Side-chain changes in a minibinder against adenylate kinase

Target, adenylate kinase: MNNNGASQRIWIVGPPGSGKTTLAHQLKQELTLPHYELDALFWQANWKKTDKTVFIDSVHEIVKEKKWVVDGQYSSVHHILAEYADTIIWLDIKRRQTFPRLMKRTFKRLITREKLWNGNKERMGNALQFFSYAFQVYPEVIHQNEKLFHKLKEESHVKCLRIDKRDEADQVLMKIQNLEKKG

Starting binder, 90 residues: DDDDDDDDLKFFRIFALLFALLIKKINGDSEETKKFEKSLLNLPLESKKNNLTLKEFQKFFQSIINKFFGKKSEPQKIFKEAYKEQYDFD

Predicted complex (target, then binder):
């Protein structure tokens, strides 16, 4: 089973702003894989958390499929995804590359909400608090991703690809194929 | 790794200045906005003068945000909880 097959069950991890969902969508198109975003499973409307048992069961049902791409990570389901993925892609994108995207996205939300410009100080503060916290905890995020990635490298059934640039899907696919041919 | 911290500090200083300018553009020239802008524009000088590490600069930036926007809100609890669920933070 060691890196022999085409990538059919792909798990994409990385910090906010690394481009996980964009890559997942591209791989969905190139490889005809259903795409599941863990954040969409975990959060309901109004930022209400999905019941933990329901969330875990949903992930169990996804990994039983023959083909999938999952982006994101939640510690409660790490072991499930690790068992069934044939490929893990870690977007190890540096903070100086992810944070301009986060800032741009945050600023866009602030501008498109007309009520904010009429003195809604609390929404501005929440955006700044998010940015500050994300910046503060980034090293721990990378540490947790690194720990997960290296644990999976010890597994013979998982192809592991670390990406430090925002490569397009075809470039990522070529890198995966090179791992298969050399292994 | 120390080189990455120096690069990150440089970018964070730039982001702080850009946020100050954006807040001024968005919120106008209220006295509170002017005070916040002045505090953020002084961050690079305070960091250089005191030879602050990246972690100390982050805390200083956070204290200015807290002073002008407050420390607690429901959205702040939500995104911190999200990180804990994703990354198994303490």
């Amino acid at each position: 089973m060691n890196n022999n097959g085409a990538s059919q069950r792909i798990w994409i991890v990385g910090p906010p702003g690394s481009g996980k969902t964009t890559l997942a969508h591209q791989l969905k198109q190139e490889l005809t894989l259903p795409h599941y975003e863990l954040d969409a499973l975990f959060w309901q409307a109004n930022w209400k958390k999905t019941d933990k048992t329901v969330f875990i069961d949903s992930v169990h049902e996804i990994v039983k499929e023959k083909k999938w791409v999952v982006d994101g990570q939640y510690s409660s389901v790490h072991h499930i995804l690790a068992e069934y993925a044939d490929t893990i892609i870690w977007l190890d994108i540096k903070r100086r590359q992810t944070f301009p995207r986060l800032m741009k996205r945050t600023f866009k939300r602030l501008i498109t909400r007309e009520k904010l410009w009429n003195g809604n100080k609390e929404r501005m503060g929440n955006a700044l608090q998010f940015f500050s916290y994300a910046f503060q905890v980034y090293p721990e995020v990378i540490h947790q991703n690194e720990k997960l990635f290296h644990k999976l490298k010890e597994e013979s059934h998982v192809k592991c690809l670390r990406i430090d640039k925002r490569d397009e899907a075809d470039q990522v696919l070529m890198k995966i194929q090179n791992l298969e041919k050399k292994g | 790794d120390d080189d990455d911290d120096d690069d990150d500090l440089k970018f964070f200083r730039i982001f702080a200045l850009l946020f100050a300018l954006l807040i001024k553009k968005i919120n106008g020239d209220s006295e509170e906005t002017k005070k916040f802008e002045k505090s953020l524009l002084n961050l690079p000088l305070e960091s250089k003068k005191n030879n602050l590490t990246l972690k100390e600069f982050q805390k200083f930036f956070q204290s200015i945000i807290n002073k002008f926007f407050g420390k607690k809100s429901e959205p702040q609890k939500i995104f911190k909880e999200a990180y804990k669920e994703q990354y198994d933070f303490d």

The site is broad. Binder helix 1 sets acidic residues against target Lys94, Arg95 and Arg96, and nonpolar ones against target Met103, Phe107, Leu128 and Phe135. Helix 2 reaches target Lys121, and helix 3 hydrogen bonds to target Gln129 and Ser132. Helix 4 and the tail cover a surface that includes target Trp43, Tyr74, Tyr133 and Val141.

Every structure and effect described here is computed by prediction, not measured. Each mutant is made from and compared with the template, the best design so far. Residues belong to the binder unless marked as the target's.

1. Suppose Glu32 to Ala and Gln58 to His are both present. Is the binder predicted to become a poorer one? Result: Yes, a poorer one. In helix 2, alanine cannot keep the salt bridge from Glu32 to target Lys121. In helix 3, histidine rests against target Phe135 as glutamine does, while Gln62 loses its hydrogen bond to target Gln129. The missing charge pair is a plausible cause, but neither change is tested alone.

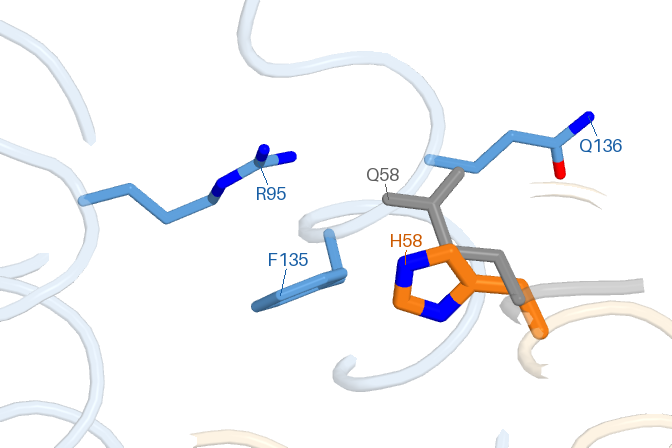
Gln58 to His near target Arg95, Phe135 and Gln136, with the old side chain gray, the new one orange and target residues blue. Throughout, dashed lines are the polar contacts of just the one model drawn; the text follows the consensus of the predictions, so the two can differ.

2. Does Ile78 to Gln render the binder less effective in the prediction? Result: No, more effective, and this mutant becomes the template. The helix 4 isoleucine lies against target Trp43 and Trp47, and glutamine keeps only the latter contact. Farther away, Phe11 gains contact with target Phe135. Position 78 appears to accept a polar group, though its own contacts do not explain the gain.

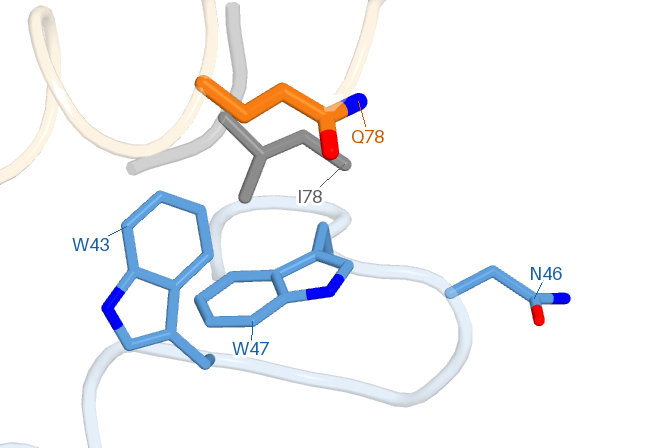
Ile78 to Gln with target Trp43, Asn46 and Trp47.

3. Does the Asp7 to Glu mutant retain, exceed or fall short of the template's predicted binding? Result: It exceeds it, and the change is carried forward. This helix 1 side chain stays acidic and grows by one carbon. It still touches target Arg96 but no longer forms a salt bridge with it, so the contacts give no clear reason for the improvement.

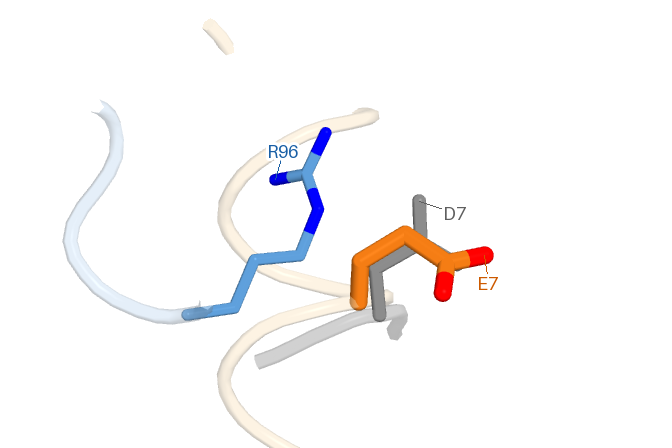
Asp7 to Glu beside target Arg96.

4. Does Phe79 to Arg give better predicted affinity than the template has? Result: No, far poorer affinity. The helix 4 ring nestles against target Gln129, Phe130 and Tyr133, whereas arginine meets target Trp47 and Phe130. Glu85 also loses its salt bridge to target Lys49. A flexible, charged side chain probably fits this largely aromatic patch less well than a flat, nonpolar ring.

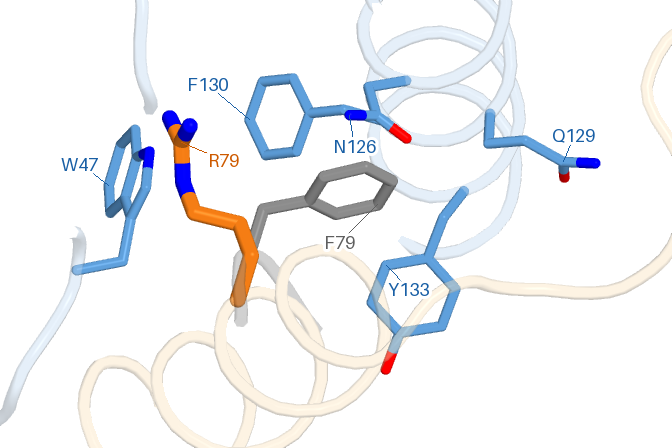
Phe79 to Arg among target Trp47, Asn126, Gln129, Phe130 and Tyr133.

5. Could Gln86 to Lys boost the modelled binding? Result: No, it is expected to reduce it. In helix 4, glutamine hydrogen bonds to target Asp39 and Tyr74 and touches target Gln73. Lysine forms a salt bridge with the aspartate and still leans on the tyrosine, but gives up the rest. In this template, the new charge pair seems not to repay the loss of the amide's interactions.

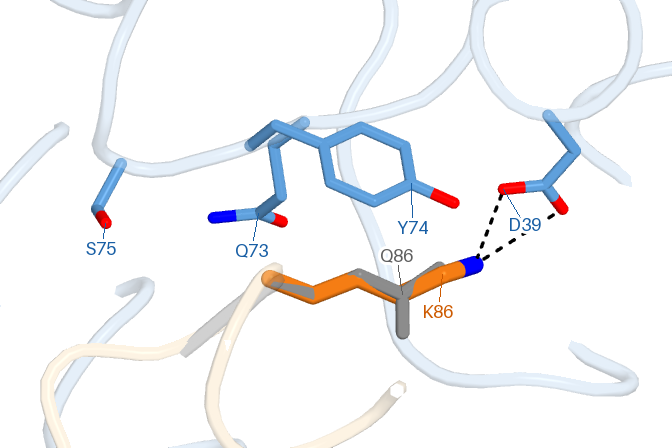
Gln86 to Lys with target Asp39, Gln73, Tyr74 and Ser75.

6. How does predicted affinity respond to Phe11 to Leu? Result: It falls. The helix 1 phenylalanine touches target Arg96 and Pro100. Leucine keeps these partners and adds target Arg95 and Phe135, but Glu7 parts from target Arg96, Gln58 from target Phe135, and Glu85 from target Tyr74. The larger ring may seat the binder better as a whole.

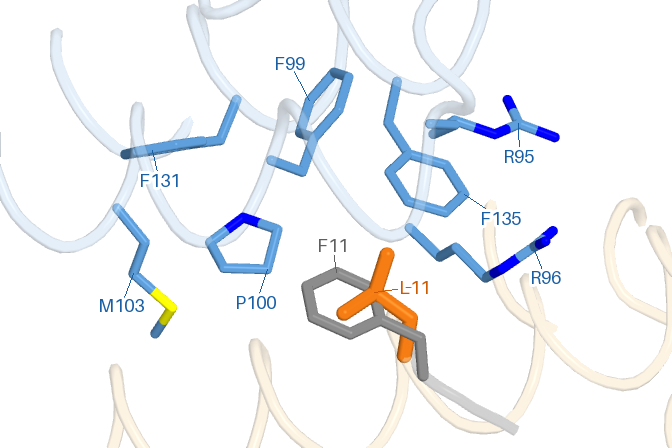
Phe11 to Leu among target Arg95, Arg96, Pro100 and Phe135.

7. Suppose Phe11 to Leu and Gln86 to Lys are combined. Is a poorer binder predicted? Result: Yes, a far poorer one. Leu11 keeps target Arg96 but exchanges target Pro100 for target Phe135, and Lys86 again trades the amide's hydrogen bonds for a salt bridge to target Asp39. Asp4 also loses its pairing with target Arg96. Each change is unfavorable alone, and their costs appear to accumulate.

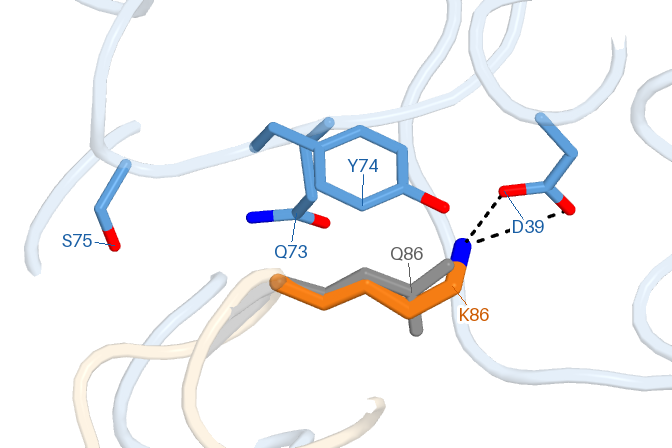
Gln86 to Lys in this double mutant, with target Asp39, Gln73, Tyr74 and Ser75.

8. Does Phe79 to Arg together with Gln86 to Lys make the modelled binder less effective? Result: Yes, less effective. Arg79 leaves target Gln129 and Tyr133 for target Trp47, while Lys86 pairs with target Asp39. The setback is smaller than with Arg79 alone, so effects do not simply add. New contacts from Pro75 and Gln78 to target Trp47 and Trp43, respectively, may soften it.

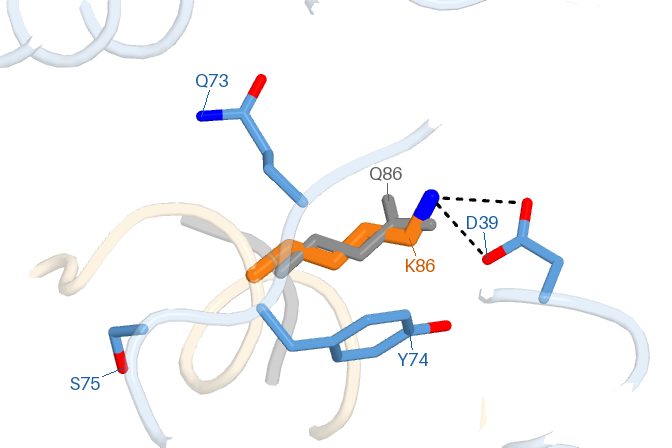
Gln86 to Lys in this pairing, beside target Asp39, Gln73, Tyr74 and Ser75.

9. Does the mutant with Gln76 to Ala and Phe79 to Arg retain, exceed or fall short of the template's computed binding? Result: It falls short. In helix 4, Gln76 lies along target Gln129, which alanine only grazes. Arg79 again lacks the ring's contact with target Tyr133. Shortening its neighbor eases the loss seen with Arg79 alone, for no obvious reason, but does not erase it.

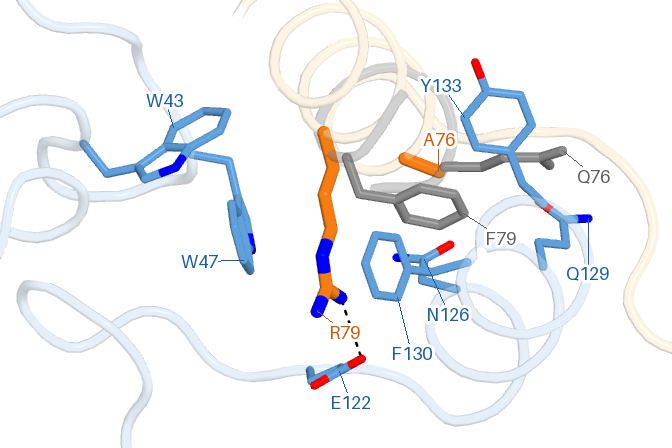
Gln76 to Ala and Phe79 to Arg with target Trp47, Asn126, Gln129, Phe130 and Tyr133.

10. Does Leu18 to Ala give better predicted affinity than the template has? Result: No, much poorer affinity. Neither side chain holds a consistent contact with the target from this helix 1 position, so direct contacts do not explain the drop. Elsewhere, Ser73 loses its hydrogen bond to target Asn126. Leucine's bulk may support the binder's fold or its nonpolar face.

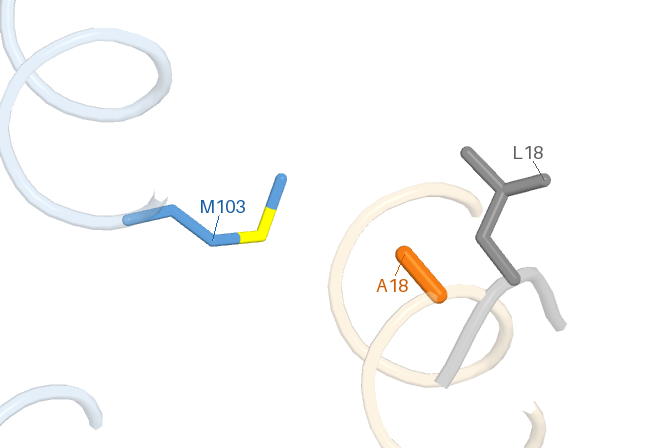
Leu18 to Ala near target Met103.

11. Could Asp4 to Asn strengthen the predicted binding? Result: No, it likely weakens it. Early in helix 1, aspartate forms salt bridges with target Lys94 and Arg96. Asparagine only brushes that arginine, and Glu7 and Asp8 lose contacts with the same basic patch. Since asparagine is similar in size but neutral, the negative charge is probably what matters.

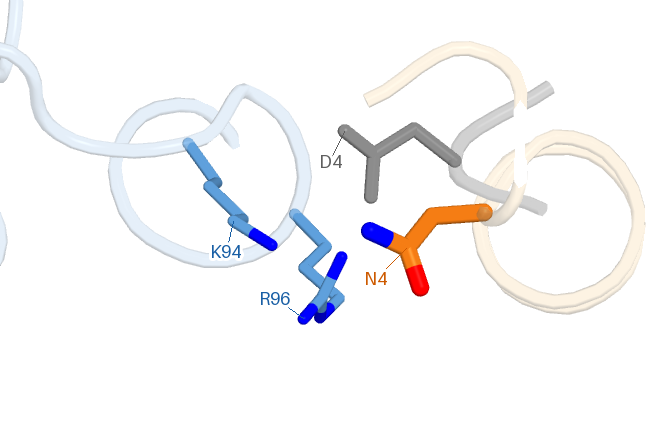
Asp4 to Asn beside target Lys94 and Arg96.

12. What happens to predicted affinity with Gln86 to Asn? Result: It falls steeply. Asparagine keeps the hydrogen bond to target Tyr74 but loses target Asp39 and Gln73. The amide is the same, on a chain one carbon shorter, which suggests that reach matters. Lysine, which still reaches target Asp39, costs less.

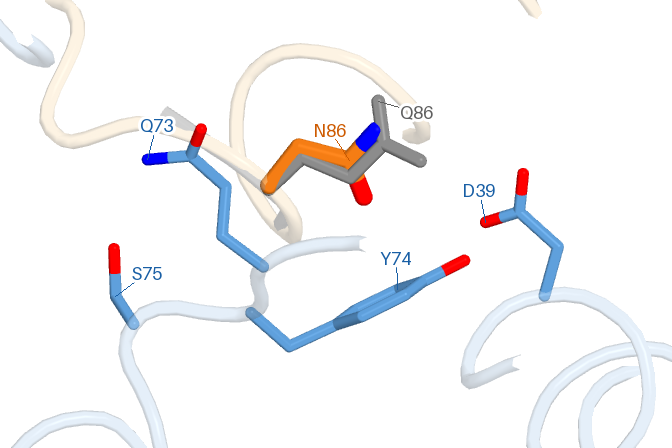
Gln86 to Asn with target Asp39, Gln73, Tyr74 and Ser75.

13. Suppose Asn27 to Leu and Thr33 to Ser are present. Does the prediction show a poorer binder? Result: No, one about as good as before, and the template stays. In helix 1, Asn27 only skims target Lys115 and Met124, whereas leucine settles against target Lys121 and Met124. Position 33, in helix 2, has no lasting target contact either way. Phe12 gains target Phe131 while Leu22 loses target Phe107, so gains and losses may cancel.

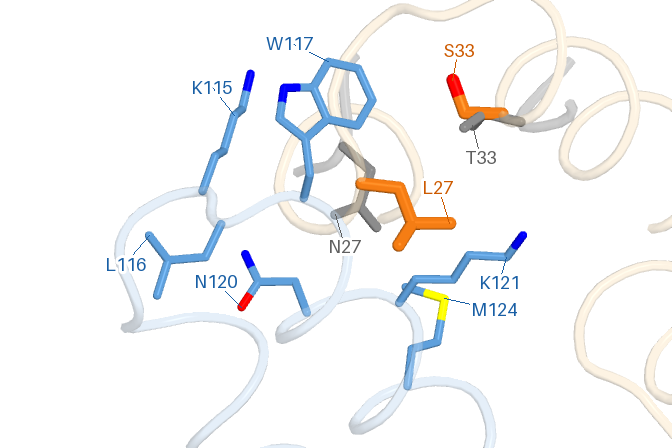
Asn27 to Leu and Thr33 to Ser with target Lys115, Trp117, Lys121 and Met124.

14. Is Phe89 to Arg expected to render the binder less effective? Result: Yes, far less effective. The tail's phenylalanine lies on target Val137, Glu140 and Val141. Arginine finds no stable partner, even with that glutamate available, and the loop residues Gly70 and Ser73 lose their hydrogen bonds to the target. The valines probably call for nonpolar cover.

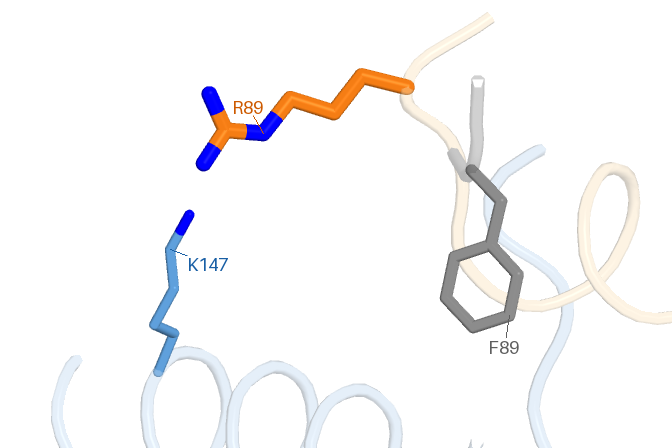
Phe89 to Arg with target Lys147, the old binder overlaid on the new pose.

15. Does the mutant with Phe12 to Leu and Gln86 to Lys retain, exceed or fall short of the template's predicted binding? Result: It exceeds it, and both changes enter the template. In helix 1, Leu12 keeps the ring's contact with target Phe135, while Phe11, Phe15 and Leu18 gain target Phe131, Leu128 and Phe107, respectively. Lys86 pairs with target Asp39 and now adds a backbone hydrogen bond with target Ser75. The smaller leucine may let helix 1 settle closer. However, Lys86 alone is unfavorable and Leu12 is not tested alone, so the credit goes to the pair.

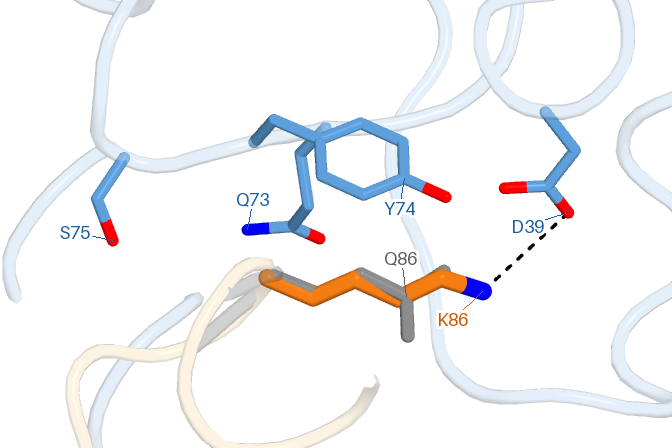
Gln86 to Lys in this combination, with target Asp39, Gln73, Tyr74 and Ser75.

16. Does Phe79 to Arg give better computed affinity than this updated template has? Result: No, poorer affinity. Arginine keeps target Phe130 but again swaps target Tyr133 for target Trp47, and Phe36 loses touch with target Leu128. The same swap accompanies a loss in every background tried, supporting the inference that a ring suits this position.

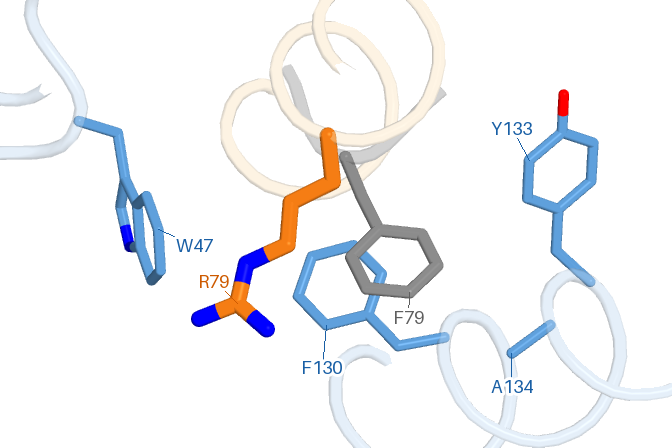
Phe79 to Arg among target Trp47, Phe130, Tyr133 and Ala134.

17. Could Tyr83 to Val boost the modelled binding? Result: No, it is predicted to reduce it greatly. The helix 4 tyrosine spans target Tyr133, Ala134, Val137 and Val141, and valine reaches only the first. Glu81 also loses its salt bridge to target Lys49. Valine is probably too short to cover this surface, and its branching is generally less suited to a helix.

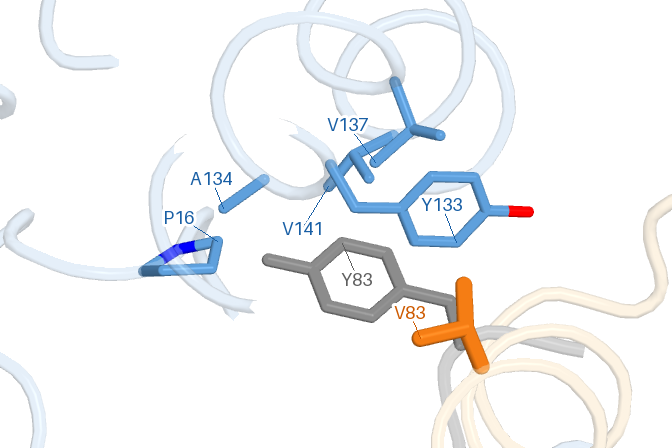
Tyr83 to Val with target Pro16, Tyr133, Ala134, Val137 and Val141.

The best design overall is mutant 15, which carries Asp7 to Glu, Phe12 to Leu, Ile78 to Gln and Gln86 to Lys. It is predicted to bind far better than the starting binder, and its interface is modelled with confidence.

Final binder: DDDDDDEDLKFLRIFALLFALLIKKINGDSEETKKFEKSLLNLPLESKKNNLTLKEFQKFFQSIINKFFGKKSEPQKQFKEAYKEKYDFD

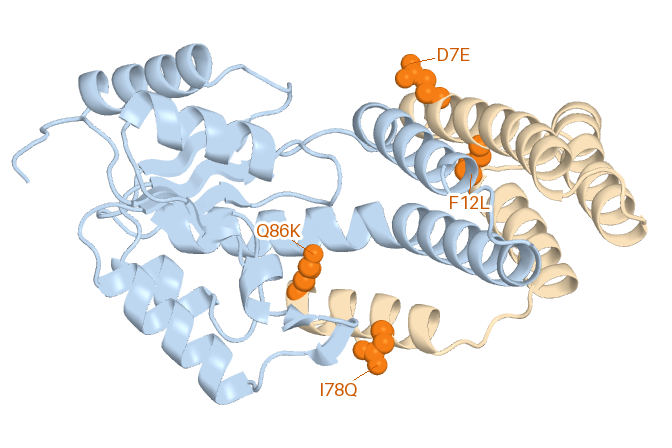
The final complex, with the target pale blue, the binder pale orange and side chains that differ from the start as orange spheres.

Against this target, the predictions favor aromatic rings at binder positions 79, 83 and 89, covering the surface from target Phe130 to target Val141. In helix 1, they favor a negative charge at position 4 for target Lys94 and Arg96, phenylalanine at 11, and leucine at 18, which meets target Met103 and Phe107 in the final design. Position 86 appears to need a polar side chain long enough to reach target Asp39: glutamine, or lysine when accompanied by Leu12. Glu7 and Gln78 are preferred for unclear reasons, and Glu32 may be worth keeping opposite target Lys121. The predictions argue against arginine at 79 or 89, neutralizing Asp4, and shrinking the side chains at 11, 18, 83 or 86.